Scientist: An isoleucine on a helix marks this site on Auxin-induced protein 15A from Gossypium, and our starting nanobody gathers side chains around it.

The target sequence is: MSYDDEEGLPLDVPKGHFVVYVGENRSRYIVPISFLSRPEFQSLLHQAEEEFGFDHERGLTIPCEEVVFQSLTSMLR

The starting nanobody is: QVQLVESGGGLVQAGGSLRLSCAASGSGVEYGVMGWYRQAPGKQRELVAAITSDGTTEYADSVKGRFTLSRDNAKNTVYLQMNSLKPEDTAVYYCNVILNGVYWGQGTQVTVSS

Predicted complex (target, then binder):
């Protein structure tokens, strides 16, 4: 069993999926790559860019609340 | 710390082809989702193509059939082959990797002349 010190657990991620971090606590979620083409998910990425700016030296956190994210992802299935 | 280096942009005539490269370095990048996004003047950044470490791809509808994304996991490098280019493809193209966050490259300009 891998121990997670600083990064997500890559061994837990199914094929065709990736990890995102959501909200102030940067909670970890595993989502399918098809979300990247979905307008609803693209909107979340745009909100992150507007809230945090375009900073090429720093990654982005999805700024929506976890409960909102969970509801959205259940709809995108 | 994750770093991304894009290359391959430039000026090309409509109908032409271009190949972009993006090399990733840093802890854990071999597990990240790598992709290309583009931003044209006055528009928001949009997905072009993305690929997981296992080779699963996703494309924007506007580029399907014209662009092909591939990944060399030994080099942690992705290649975007862009064929049948149109003036509407003109933009700054940004490589990214999604890992424990989202990390972006500096961008490379692609200009397609009519």
């Amino acid at each position: 069993m891998s121990y997670d010190d600083e990064e997500g657990l890559p061994l837990d991620v199914p094929k065709g999926h990736f990890v995102v971090y959501v909200g102030e606590n940067r909670s970890r979620y595993i989502v399918p790559i098809s979300f990247l083409s979905r307008p609803e998910f693209q909107s979340l990425l745009h909100q992150a860019e507007e809230e945090f700016g375009f900073d090429h030296e720093r990654g982005l956190t999805i700024p929506c609340e976890e409960v909102v994210f969970q509801s959205l992802t259940s709809m995108l299935r | 710390q994750v770093q991304l280096v894009e290359s391959g942009g430039g000026l090309v005539q409509a109908g032409g082809s271009l190949r972009l490269s993006c090399a990733a370095s840093g802890s854990g990048v071999e597990y990240g989702v790598m992709g290309w996004y583009r931003q044209a003047p006055g528009k928001q950044r949009e997905l072009v193509a993305a690929i997981t470490s296992d080779g699963t791809t996703e494309y924007a509808d506007s580029v399907k059939g014209r662009f092909t994304l591939s990944r060399d996991n030994a080099k942690n490098t992705v290649y975007l082959q862009m064929n049948s280019l149109k003036p509407e493809d003109t933009a700054v193209y940004y490589c990214n990797v999604i890992l424990n966050g989202v990390y972006w490259g500096q961008g490379t300009q692609v200009t397609v002349s009519s």

Colleague: That is target I33, numbering sequentially along each chain rather than by an antibody scheme. The binder's CDR2 covers it and target K15 and G16, CDR3 reaches target F18, L36 and L60, and the framework meets target E49. Every structure and outcome here is a prediction, with no measured affinity behind it.

Scientist: The first trial combines D54F and I98Y. In CDR2, D54 lies against target K15 and hydrogen-bonds to the G16 backbone, while I98 in CDR3 touches target F18 and L36.

Colleague: Predicted affinity decreases, and no reliable binding pose emerges. Losing the polar contact or crowding the hydrophobic patch could each be responsible.

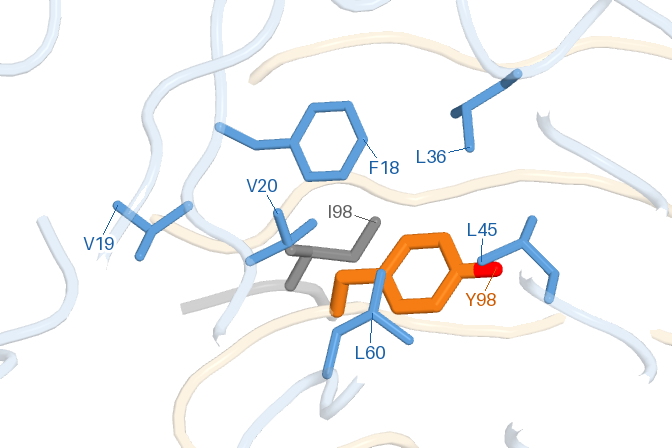
I98Y beside target F18, L36, L45 and L60, with the old side chain gray, the new one orange and target residues blue. Here and below, any dashes link polar atoms that lie close in one sampled model; the text counts only contacts that most of the models share.

Scientist: What about N100F with V102G in CDR3? N100 has no consistent contact, and V102 rests on target L60.

Colleague: The pair decreases predicted affinity and leaves the pose uncertain. Glycine gives up a hydrophobic side chain and may loosen the loop, but its effect can't be separated from the phenylalanine's.

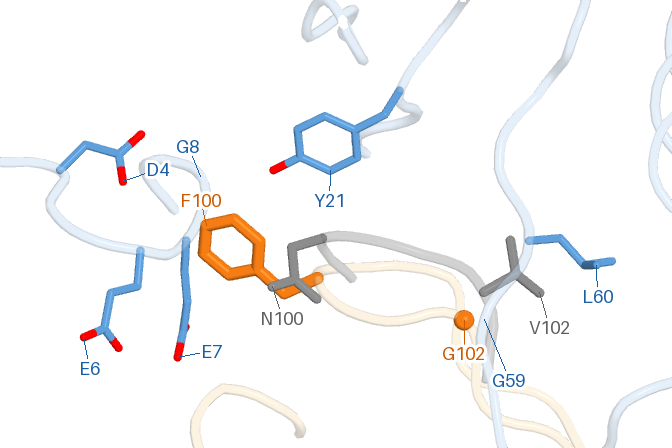
N100F and V102G laid onto the earlier pose, near target E7, Y21, G59 and L60.

Scientist: Y31L comes with I98L. Y31 in CDR1 touches target P10, and I98 still sits on target F18 and L36.

Colleague: Here predicted affinity decreases, with no dependable pose. Both positions stay hydrophobic, so shape may matter at one or both.

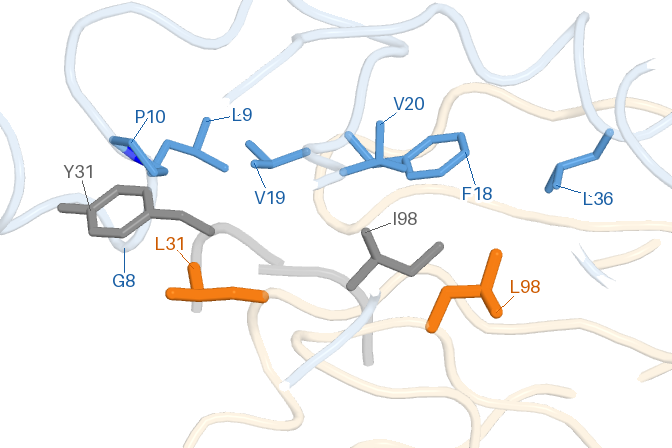
Y31L and I98L with target P10, F18 and L36.

Scientist: E58Y changes a CDR2 glutamate that lies along target I33, S34 and S37 and hydrogen-bonds to S37.

Colleague: Predicted affinity increases, making this the best design so far. Y58 keeps those contacts, and its ring probably covers the helix better without the cost of burying a charge. The pose shifts too: binder T56 and L99 gain hydrogen bonds to the backbones of target G16 and L60, and Y31 reaches target Y3. Binder R45 loses its salt bridge to target E49, and I98 leaves target F18.

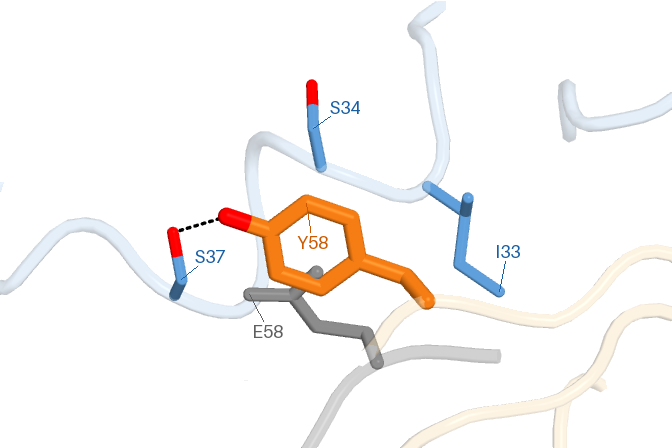
E58Y beside target I33, S34 and S37.

Scientist: On that design, what does L99F do? L99 in CDR3 forms the backbone-to-backbone hydrogen bond with target L60.

Colleague: Predicted affinity decreases sharply, and no convincing pose remains. Phenylalanine could make the same backbone bond, so perhaps its bulk distorts the loop that presents it.

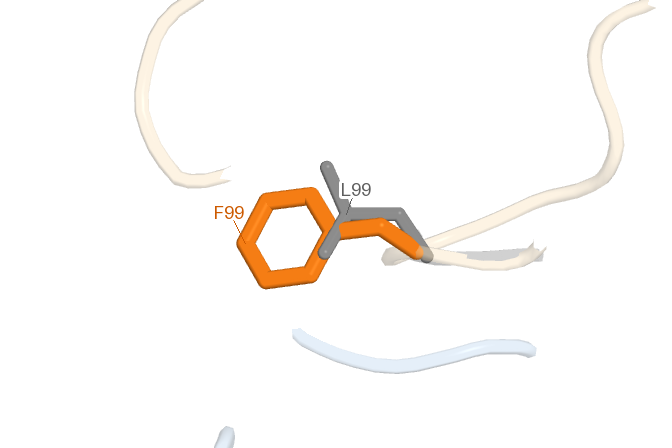
L99F laid onto the earlier pose, with no target residue close enough to draw.

Scientist: E30R and Y31K both fall in CDR1. E30 has no stable contact, and Y31 now touches target Y3, G8 and L9.

Colleague: Together they increase predicted affinity, and both join the best design so far. K31 touches only target G8, and R30 has no regular partner at this stage. Added positive charge plausibly suits the acidic stretch from target D4 to E7, though neither mutation can take the credit alone.

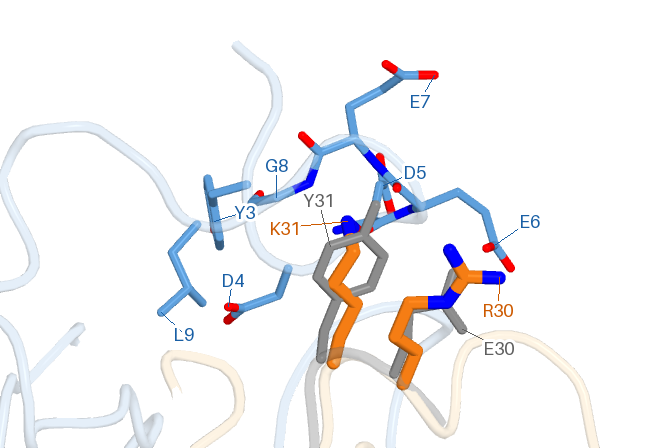
E30R and Y31K near the target segment from Y3 to L9.

Scientist: And M34S? Binder M34, in CDR1, makes no steady contact with the target.

Colleague: We get an increase in predicted affinity, so it carries forward. The serine makes no lasting contact either. Binder I98 trades target L36 for L45, and binder V33 leaves target I33. The smaller residue may let the loops settle differently, but the contacts don't explain the gain.

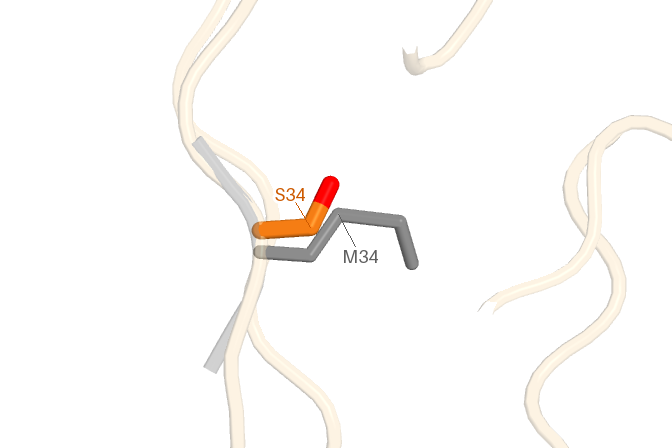
M34S, with no target residue close enough to draw.

Scientist: Take D54E with Y58P. D54 holds target K15 and G16, and Y58 spans target I33, S34 and S37.

Colleague: There is a large decrease in predicted affinity. E54 keeps the aspartate's contacts, whereas P58 retains only target I33, which binder V33 also regains. Proline is the likelier cause, since it loses the S37 hydrogen bond and constrains the backbone, but this trial doesn't isolate it.

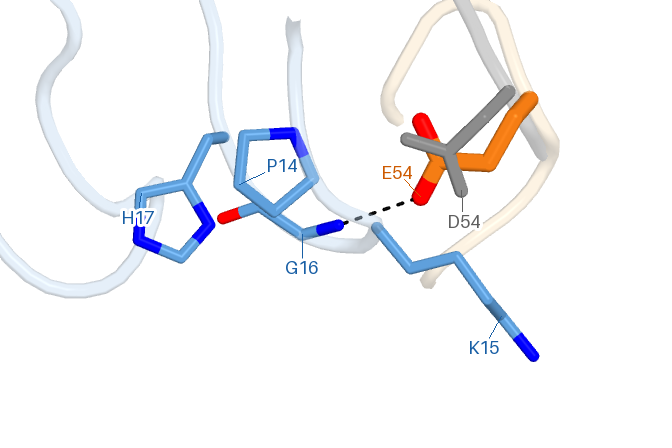
D54E beside target P14, K15, G16 and H17.

Scientist: Y58N alone replaces that same tyrosine on the target's I33 helix.

Colleague: Predicted affinity decreases steeply. The pose shifts, with N58 hydrogen-bonding to target S74 and touching M75, while binder V102 loses target L45. Asparagine seems too short to hold the original helix.

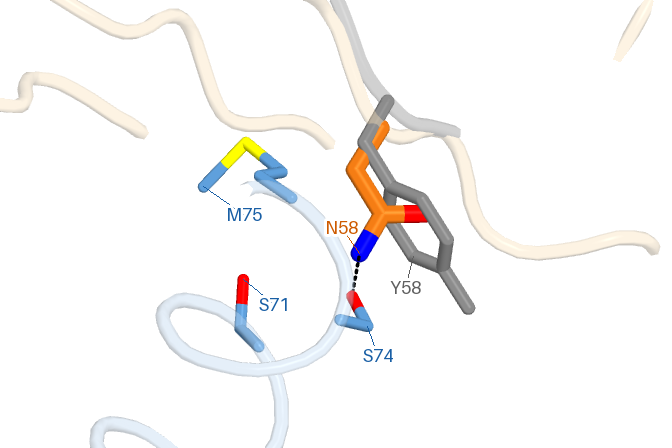
Y58N with the old binder laid onto the new pose, near target S71, S74 and M75.

Scientist: How does T56G fare? T56 in CDR2 sits against target G16 and hydrogen-bonds to its backbone.

Colleague: Predicted affinity is essentially unchanged, so the threonine stays. G56 only grazes target K15, G16 and I33, while binder T52 picks up target H17. The bond looks dispensable, perhaps because binder D54 also holds G16.

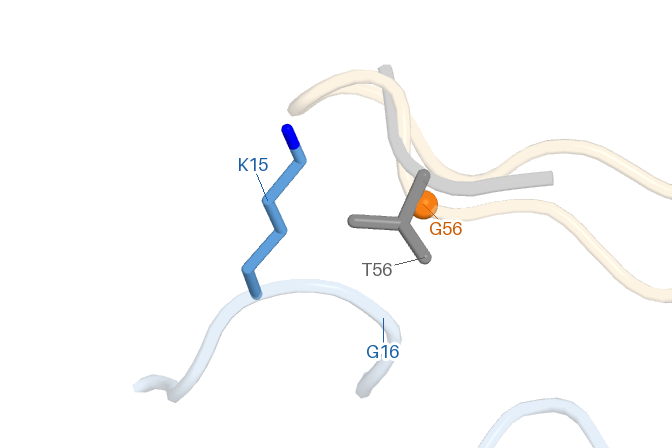
T56G beside target K15 and G16.

Scientist: T52Y is paired with Y58D. T52 in CDR2 touches target G16 and I33, and Y58 has its contacts with target I33, S34 and S37.

Colleague: That combination greatly decreases predicted affinity. In a shifted pose, Y52 lies on target K15 and G16, and D58 has no stable partner. Binder V33 loses target F18, and L47 loses target L36 and S37. New framework contacts, from Y37 to target I33 and L36 and from Q1 to target F54, don't compensate. Another short residue at 58 is suspect, though the bulky Y52 may contribute.

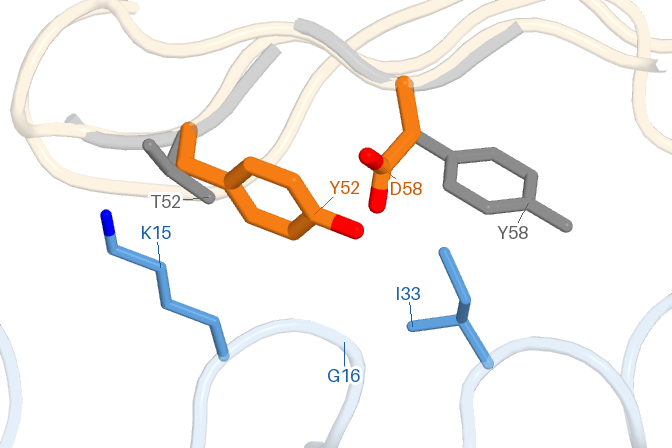
T52Y and Y58D with the old binder laid onto the new pose, near target K15, G16 and I33.

Scientist: What happens with D54W, at the aspartate that meets target K15 and the G16 backbone?

Colleague: It decreases predicted affinity. W54 instead touches target L9 and L11 and hydrogen-bonds to the V13 backbone. Those contacts apparently don't replace a compact acid beside a lysine and an available backbone group.

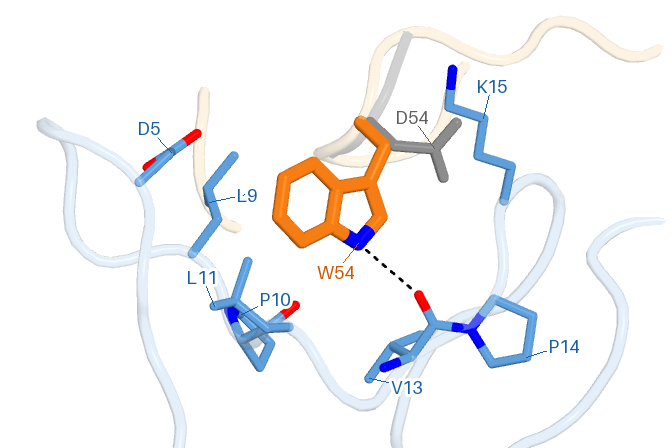
D54W among target L9, L11, V13 and K15.

Scientist: G101M adds a side chain in CDR3, where the glycine only brushes target D55 and L60.

Colleague: Predicted affinity holds about level, and the mutation isn't kept. M101 just skims target G53 and L60, and binder V102 loses target L45. The methionine seems to find no pocket to fill.

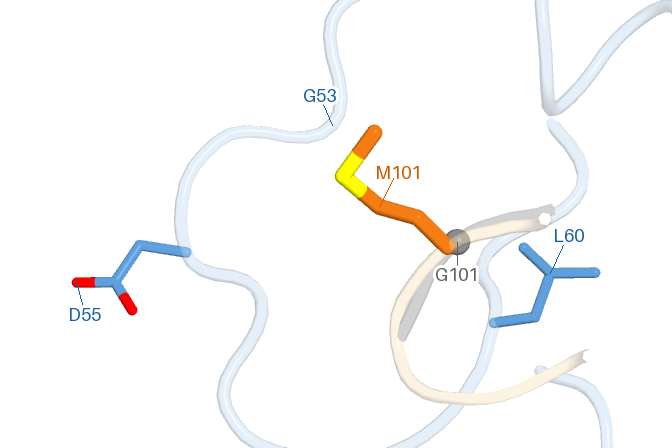
G101M near target G53, D55 and L60.

Scientist: And A50D? This CDR2 alanine sits against target I33.

Colleague: The decrease in predicted affinity is large, and the binder has no trustworthy pose. Aspartate probably forces a larger, charged group against a hydrophobic side chain, where it loses water without gaining a partner.

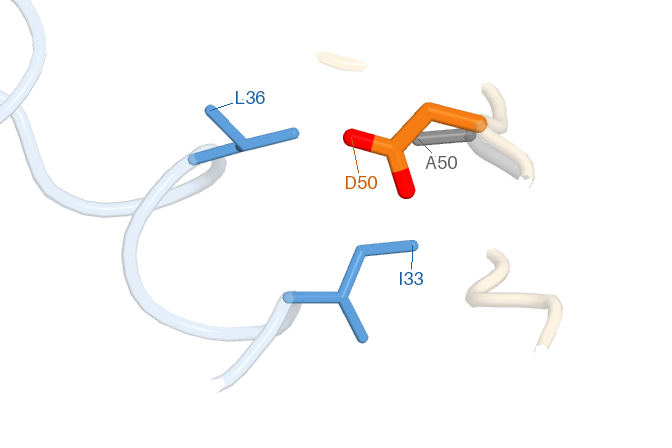
A50D laid onto the earlier pose, beside target I33 and L36.

Scientist: Y58Q puts glutamine where tyrosine covers target I33 and S34 and hydrogen-bonds to S37.

Colleague: Predicted affinity decreases, though less than with asparagine. Q58 keeps target I33 and S34 but loses S37. Its extra length may preserve part of the fit, without the ring's broad surface.

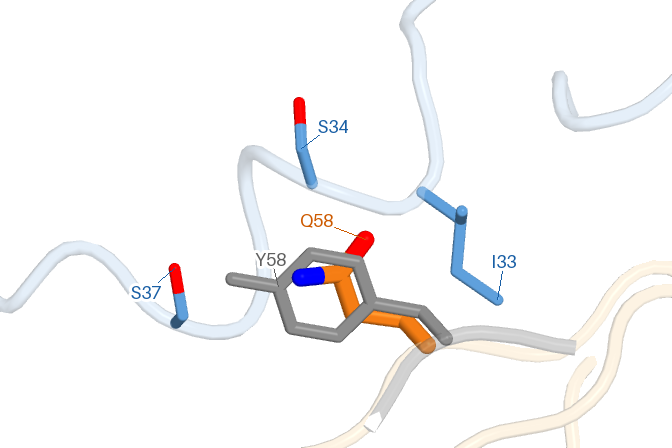
Y58Q beside target I33, S34 and S37.

Scientist: Consider R30Y with S53R. In the best design so far, R30 now forms a salt bridge with target E7, and S53 in CDR2 touches target L9.

Colleague: Predicted affinity hardly moves, so neither is adopted. Y30 has no consistent contact, while R53 keeps target L9 and hydrogen-bonds to the backbones of D5 and E7. The loss and gain might cancel, or both might matter little.

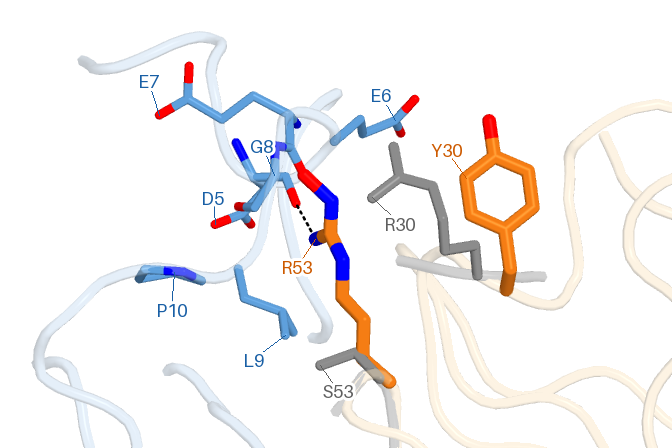
R30Y and S53R near target D5, E7 and L9.

Scientist: What of R30Y alone, replacing the arginine paired with target E7?

Colleague: Again predicted affinity stays about the same, and R30 remains. Y30 makes only glancing contact with target E7. The salt bridge therefore seems to contribute little, which suggests S53R added little too.

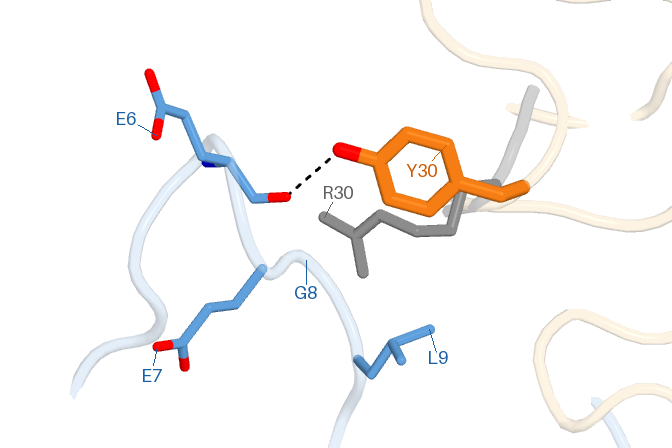
R30Y beside target E6, E7, G8 and L9.

Scientist: Which design comes out best overall?

Colleague: The one carrying E30R, Y31K, M34S and Y58 from the E58Y mutation. Its predicted affinity increases greatly over the start, and its modelled interface is confident.

Its sequence is: QVQLVESGGGLVQAGGSLRLSCAASGSGVRKGVSGWYRQAPGKQRELVAAITSDGTTYYADSVKGRFTLSRDNAKNTVYLQMNSLKPEDTAVYYCNVILNGVYWGQGTQVTVSS

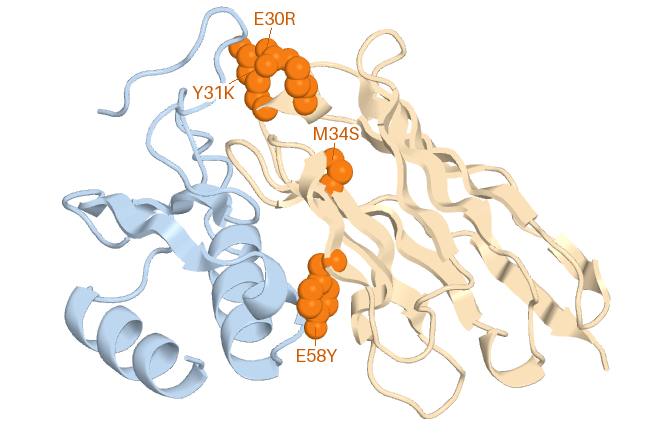
The whole final complex, with the target pale blue, the binder pale orange and side chains that differ from the start as orange spheres.

Scientist: So what does this target want from a binder?

Colleague: The predictions favor a close fit around target I33: small, uncharged A50 and a tyrosine at 58 that reaches along the helix to S37. Binder T52 shares that surface, L47 covers target L36 and S37, and V33 meets target F18. A compact acid at binder 54 suits target K15 and G16.

In CDR3, they favor retaining aliphatic I98 and V102 against target L45 and L60, with leucine at 99 presenting its backbone to L60. Framework W104 hydrogen-bonds to target E49. A more positive CDR1 and serine at binder 34 are also favored, although the E7 salt bridge appears optional, and binder 56 and 101 tolerate the changes tried.

They argue against aspartate at binder 50, short or amide side chains at 58, tryptophan at 54 and phenylalanine at 99.